Nanobody replacements against a Vibrionaceae phage tail protein

The site on this phage tail protein from Vibrionaceae mixes charged side chains with aromatic rings across several strands and their neighbouring loops. A binder has to cover the nonpolar surface while compensating the polar groups that it strips of water.

Target sequence: MEIFEIKLGNSIGPVKLGMTETEVNNVIGAPDCIYGHRHHFLDGLMVDFDNEGRVEFIEAAASELFSTTLLGFDVHRTLATNVLERIQLEGNYDHSDPELGYSYVFKELQLSFWRPTLPDLEEGERLYFQSVAIAAEGYFE

Starting nanobody: DVQLQASGGGSVQAGGSLRLSCVASQNISQFYQMGWYRQVPGSQRERVALIYNWDTYLAGSVEGRFTISRDNAKNSIYLQMNNLKPEDSAVYYCRAKGRKTYWGQGTQVTVSS

Predicted starting complex, target first:
Amino acid sequence: MEIFEIKLGNSIGPVKLGMTETEVNNVIGAPDCIYGHRHHFLDGLMVDFDNEGRVEFIEAAASELFSTTLLGFDVHRTLATNVLERIQLEGNYDHSDPELGYSYVFKELQLSFWRPTLPDLEEGERLYFQSVAIAAEGYFE
Amino acid sequence: DVQLQASGGGSVQAGGSLRLSCVASQNISQFYQMGWYRQVPGSQRERVALIYNWDTYLAGSVEGRFTISRDNAKNSIYLQMNNLKPEDSAVYYCRAKGRKTYWGQGTQVTVSS
């Protein structure tokens, strides 16, 4: 299983912010599919390009083909509350976001965490984030 | 710049139905997230329904009663609201996210008991 380290403001695994489509394809191969402006790779890596054809947004979902680490821990297999506690030592998330609970956006870090539904405390489900993303400076406003 | 125009709100008795529409000024294929949110005065907006890439998600409180859909040919998304309850009363906003995030103006839904 490949390990994709998040380097804040820079990259997730081999894909770096600012790469062209050709450069991305050279490092991880051709996309599995394209949905709108979003190229999908490796059953869970999504890459968006700006109007100049440069990577501006990288999102990593939980995948069987790779794991995603930040600050030494697996972001999809660490409890969301623990992820938030650890990252809040580095910056603050936006408390005014209408998606709060589903999404936690750390604007100063250009980093976000996301899950499709709120946790189900009765069944203990959805206690983990499903995806993490980094973006070019100014993307998260 | 993209503009979203929400419509279809109104007053209805409990148990009734409404269909909200949100029309975008540009092709909606550019958005990987589109959804509906609602807000009552004094509270934060809450998600009601979301289309994220190929998948749809509904808030637990509306599951089984509401359906979200999209029509790329009409640059529109819809919220079909069935079996409406007084607690569904709110201003409903559509949201689209691609390169940037855009919000509609909102449309009032009022459900009387």

All structures and changes in binding described here come from computation, not measurement. Numbering runs sequentially along each chain and follows no antibody scheme. Each mutant is made from and compared with the reference, the best design so far.

The first replacement is tyrosine 32 to proline in CDR1, where the tyrosine rests against target Arg38. It appears to have no real effect on predicted binding. Proline keeps that contact, suggesting that an aromatic ring is not required here. The starting design remains the reference.

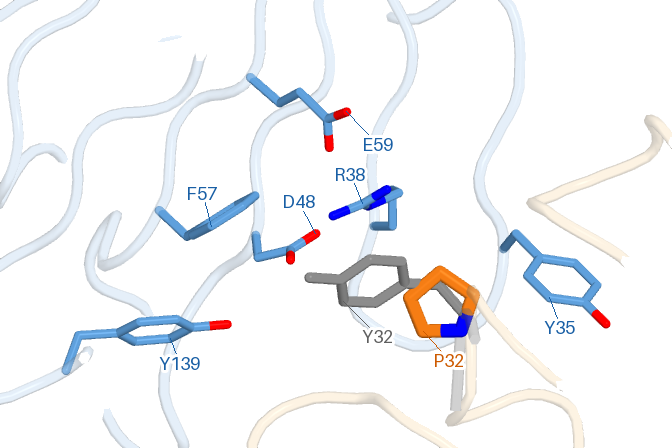
Tyrosine 32 to proline near target Tyr35, Arg38 and Phe57, with the old side chain gray, the new one orange and target residues blue. Here and below, any dashes link polar atoms that lie close in one sampled model; the text counts only contacts that most of the models share.

Tyrosine 57 to threonine in CDR2 comes with arginine 99 to lysine in CDR3. The tyrosine lies against target Pro116, while the arginine pairs with target Glu56, touches Asp50 and hydrogen-bonds to the Phe49 backbone. The pair yields a binder predicted to grip far less firmly than the reference. No reliable pose emerges, and the loss cannot be assigned to either replacement alone.

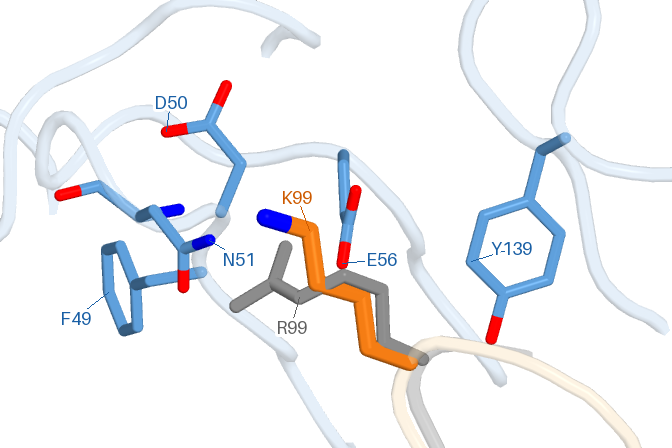
Arginine 99 to lysine, laid onto the earlier design's pose, near target Phe49, Asp50 and Glu56.

Consider lysine 100 to tyrosine, at a CDR3 position with no lasting target contact. It helps predicted binding, and this mutant becomes the reference. The tyrosine makes no lasting contact either, so the benefit is probably indirect. Binder Gln33 now meets target Trp114, binder Leu50 reaches target Pro116, and binder Arg47 gains a backbone hydrogen bond with target Tyr102, although binder Arg99 leaves target Asp50.

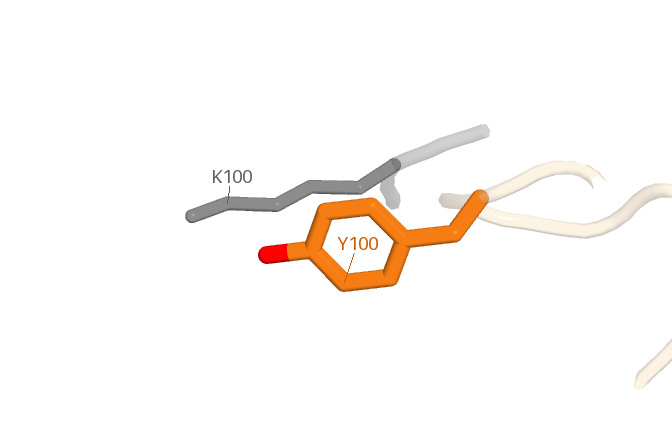
Lysine 100 to tyrosine, with no target residue close enough to draw.

Tyrosine 57 to methionine replaces a ring that lies on target Pro116 and, in this reference, hydrogen-bonds to target Gln130. The methionine form is predicted to grip far less tightly. It has no dependable pose, but a flexible thioether plausibly substitutes for neither the flat ring nor its hydroxyl.

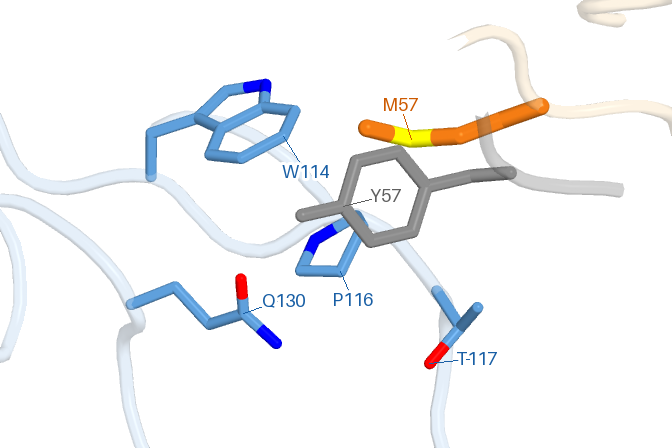
Tyrosine 57 to methionine near target Trp114, Pro116 and Gln130.

Glutamine 30 to histidine alters a CDR1 residue that grazes target Gly36 and His37. As modelled, this is a loss for binding. The histidine settles against target His37 and binder Tyr57 reaches target Trp114, but binder Gln33 and Leu50 both leave that tryptophan, which may outweigh the gains.

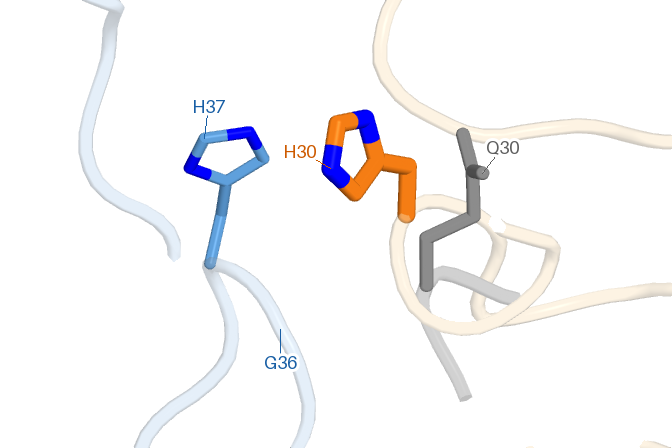
Glutamine 30 to histidine beside target Gly36 and His37.

Leucine 50 to threonine and tyrosine 52 to lysine change CDR2 together. Both original residues cover target Trp114; the leucine also touches target Pro116, and the tyrosine hydrogen-bonds to target Glu59. The combination appears to impair predicted binding. In a shifted pose, the lysine stays on Trp114, forms a salt bridge with Glu59 and hydrogen-bonds to target Ser131, while the threonine has no steady partner. The new polar contacts apparently cannot repay the lost nonpolar packing.

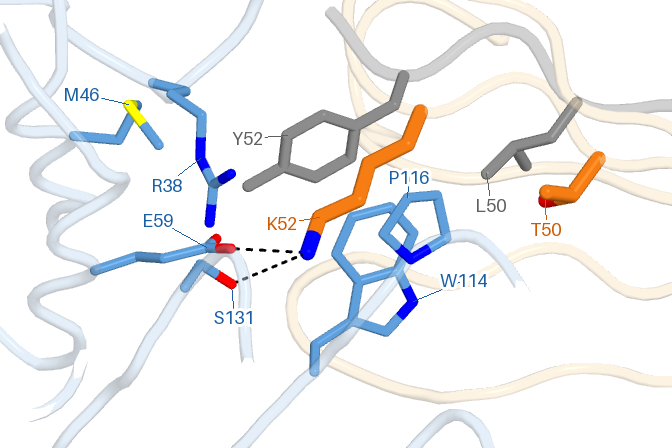
Leucine 50 to threonine and tyrosine 52 to lysine near target Glu59, Trp114, Pro116 and Ser131.

Tryptophan 54 to tyrosine in CDR2 accompanies arginine 99 to phenylalanine. The tryptophan brushes target Cys33 and Tyr35, and the arginine pairs with target Glu56. These replacements yield a binder expected to hold far less firmly than the reference. The tyrosine fits against target Cys33, Tyr35 and His40, and the phenylalanine against target His37, Asp50 and Glu56. Trading a salt bridge for a nonpolar ring beside carboxylates is the likelier cause, though it is not isolated here.

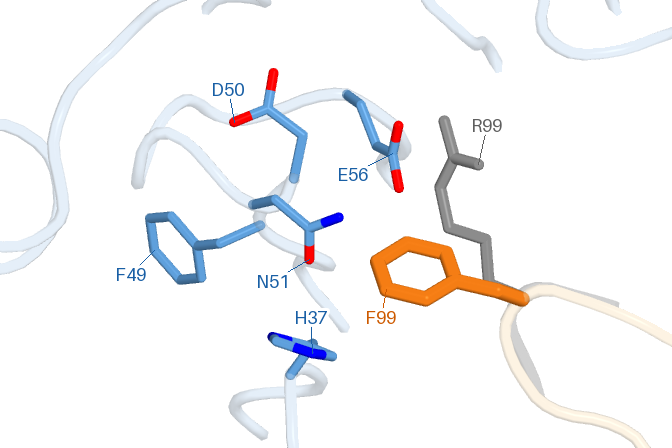
Arginine 99 to phenylalanine near target His37, Asp50 and Glu56.

Take tyrosine 32 to proline together with tyrosine 52 to histidine. The former tyrosine touches target Arg38, the latter target Glu59 and Trp114. The pair hurts predicted binding. Proline keeps Arg38 and histidine keeps Trp114, but the hydrogen bond to Glu59 disappears. Since the proline alone is neutral in the starting design, suspicion falls on the histidine, which may be too short to reach the carboxylate.

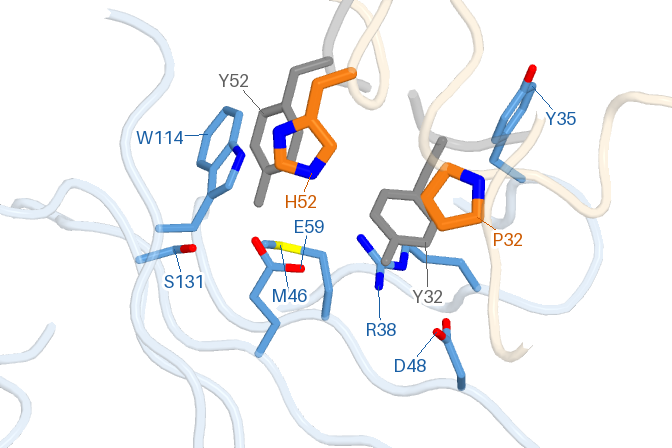
Tyrosine 32 to proline and tyrosine 52 to histidine near target Arg38, Glu59 and Trp114.

Isoleucine 28 to arginine puts a charge at a CDR1 position with no steady target partner. The arginine form is computed to grip about as tightly, and the reference stays. The arginine finds no partner either, and changes elsewhere may cancel: binder Asn72 gains a hydrogen bond to target Tyr35, for example, while binder Arg47 loses its salt bridge to target Glu99.

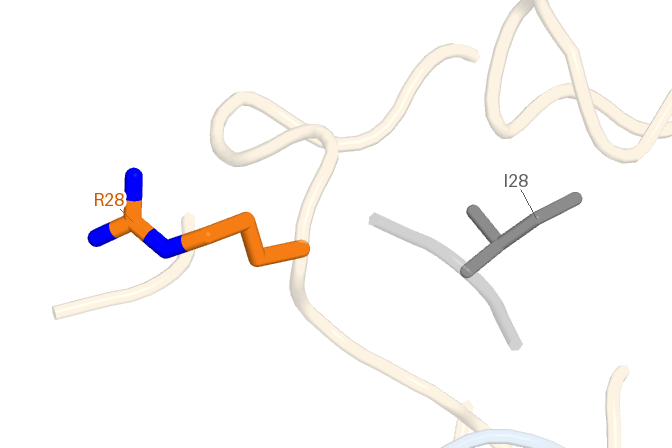
Isoleucine 28 to arginine, with the old binder laid onto the new pose and no target residue close enough to draw.

Tyrosine 52 to alanine is combined with arginine 95 to phenylalanine in CDR3. The tyrosine engages target Glu59 and Trp114, and the arginine forms a salt bridge with target Glu99. The prediction reads as a large loss for binding. Alanine still touches Trp114 but cannot bond to Glu59, and phenylalanine only skims Glu99, which also loses its bridge to binder Arg47. Poorer compensation of both carboxylates probably contributes.

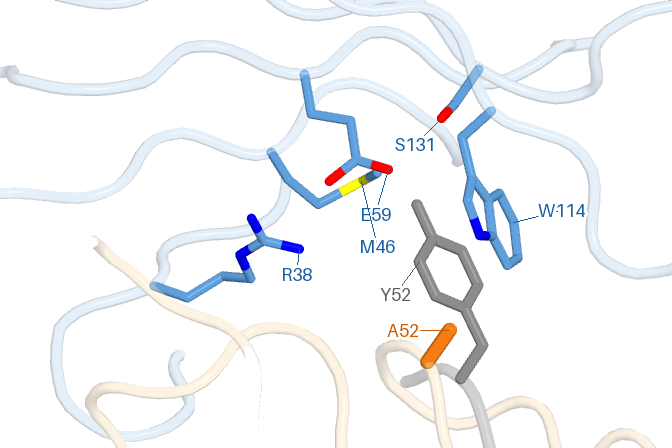
Tyrosine 52 to alanine near target Glu59 and Trp114.

Arginine 99 to glutamate reverses the charge of the binder residue paired with target Glu56. It appears to impair predicted binding severely. No trustworthy pose results, but repulsion between carboxylates in place of a salt bridge is a natural explanation.

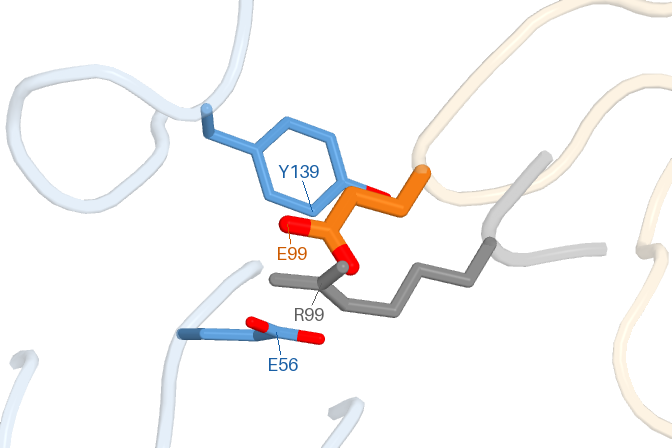
Arginine 99 to glutamate near target Glu56 and Tyr139.

Tyrosine 57 to serine keeps a hydroxyl but shortens the side chain that reaches target Pro116 and Gln130. It yields a binder modelled to grip far less firmly than the reference. Serine touches Pro116 and hydrogen-bonds to its backbone, but the Gln130 bond is gone and the pose shifts, taking binder Tyr32 off target Arg38. As with threonine and methionine, the missing feature seems to be a ring that holds a hydroxyl at the necessary distance.

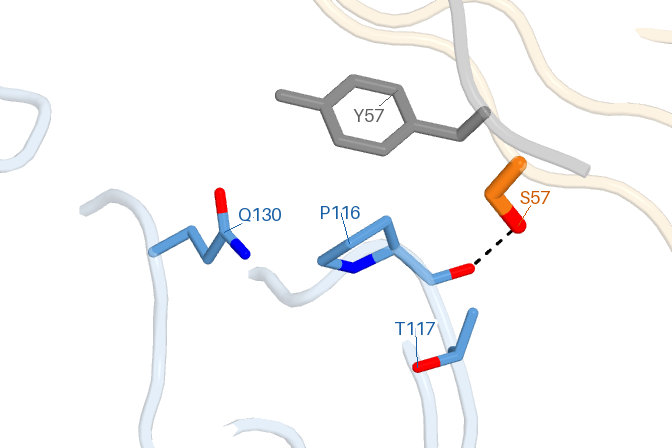
Tyrosine 57 to serine near target Pro116, Thr117 and Gln130.

Now consider serine 29 to lysine in CDR1 with arginine 99 to leucine. The serine lightly touches target Tyr35 and Gly36, and the arginine bridges to target Glu56. Together they hurt predicted binding badly. The lysine stays as peripheral as the serine, while the leucine turns to target His37 and leaves Glu56, again pointing to the lost salt bridge.

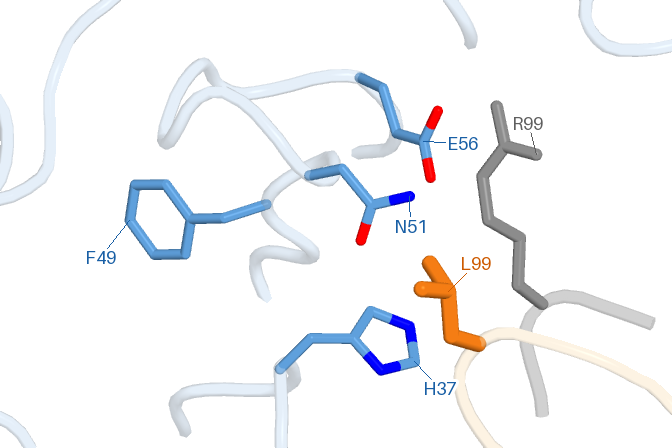
Arginine 99 to leucine near target His37 and Glu56.

Serine 29 to threonine and glutamine 30 to asparagine alter neighbours that skim the target from Tyr35 to His37. This form is predicted to grip more tightly and becomes the reference. Threonine leans on target Tyr35, perhaps through its extra methyl group, while asparagine only grazes His37. Binder Asn72 also gains a hydrogen bond to Tyr35, and binder Arg99 meets target Tyr139. Neither replacement can take sole credit.

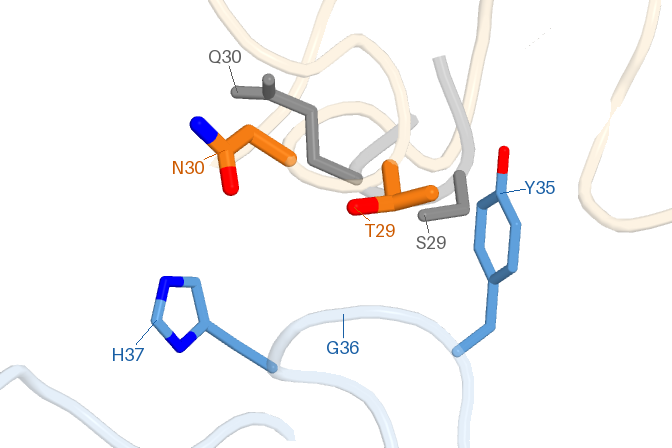
Serine 29 to threonine and glutamine 30 to asparagine beside target Tyr35, Gly36 and His37.

Tryptophan 54 to phenylalanine shrinks a ring that, in this reference, sits against target Cys33, Tyr35 and His40. As modelled, this is a gain for binding, and the mutant becomes the reference. Phenylalanine keeps the same partners, and the binder's framework Arg70 now presses on Tyr35. The smaller ring may let the surfaces fit more closely.

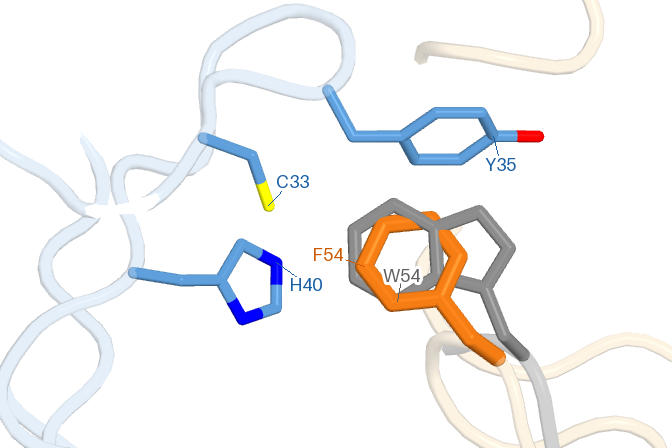
Tryptophan 54 to phenylalanine near target Cys33, Tyr35 and His40.

Isoleucine 28 to valine comes with arginine 99 to glycine. The isoleucine now brushes target Tyr35, while the arginine engages target Glu56, Tyr139 and the Gly138 backbone. The pair appears to impair predicted binding. Valine keeps the faint Tyr35 contact, but glycine retains only a brush with Tyr139, so the missing arginine side chain is the likelier cause.

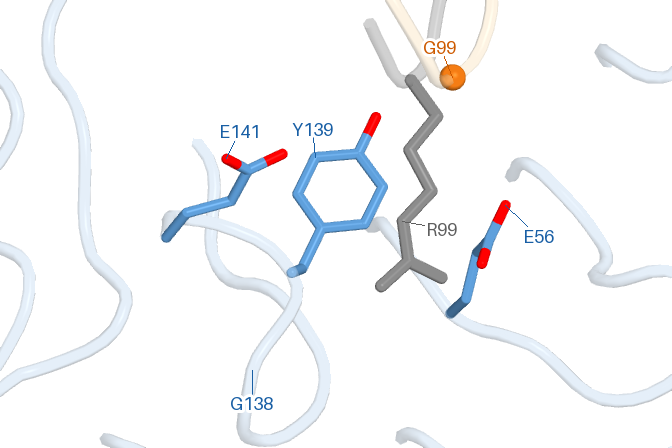
Arginine 99 to glycine near target Glu56, Gly138 and Tyr139.

The best design carries serine 29 to threonine, glutamine 30 to asparagine, tryptophan 54 to phenylalanine and lysine 100 to tyrosine. It is predicted to bind far better than the start, with a confidently modelled interface.

Final sequence: DVQLQASGGGSVQAGGSLRLSCVASQNITNFYQMGWYRQVPGSQRERVALIYNFDTYLAGSVEGRFTISRDNAKNSIYLQMNNLKPEDSAVYYCRAKGRYTYWGQGTQVTVSS

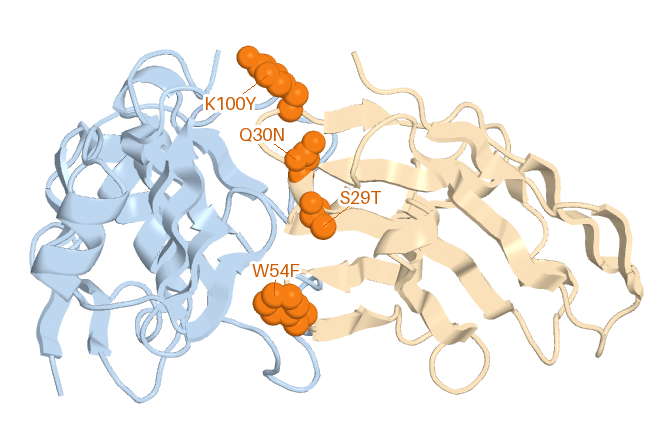
The whole final complex, with the target pale blue, the binder pale orange and side chains that differ from the start as orange spheres.

The predictions favor a binder that gives the target's acids partners: Arg99 for target Glu56, the Tyr52 hydroxyl for target Glu59, and Arg95 with framework Arg47 and Tyr37 for target Glu99. They also favor nonpolar cover over target Trp114 and Pro116 from binder Leu50, Tyr52 and Tyr57, the last of which also bonds to target Gln130.

Around target Tyr35, modest changes in size fare best, namely binder Phe54 and Thr29 together with Asn30. Binder Tyr100 is favored despite lacking a steady contact, and positions 28 and 32 tolerate the single replacements tried. The changes to avoid are replacing binder Tyr57 or reversing the charge at position 99, and to a lesser degree putting histidine at position 30. Every mutant lacking Arg99 or Tyr52 is predicted to bind worse, although most of that evidence comes from paired replacements.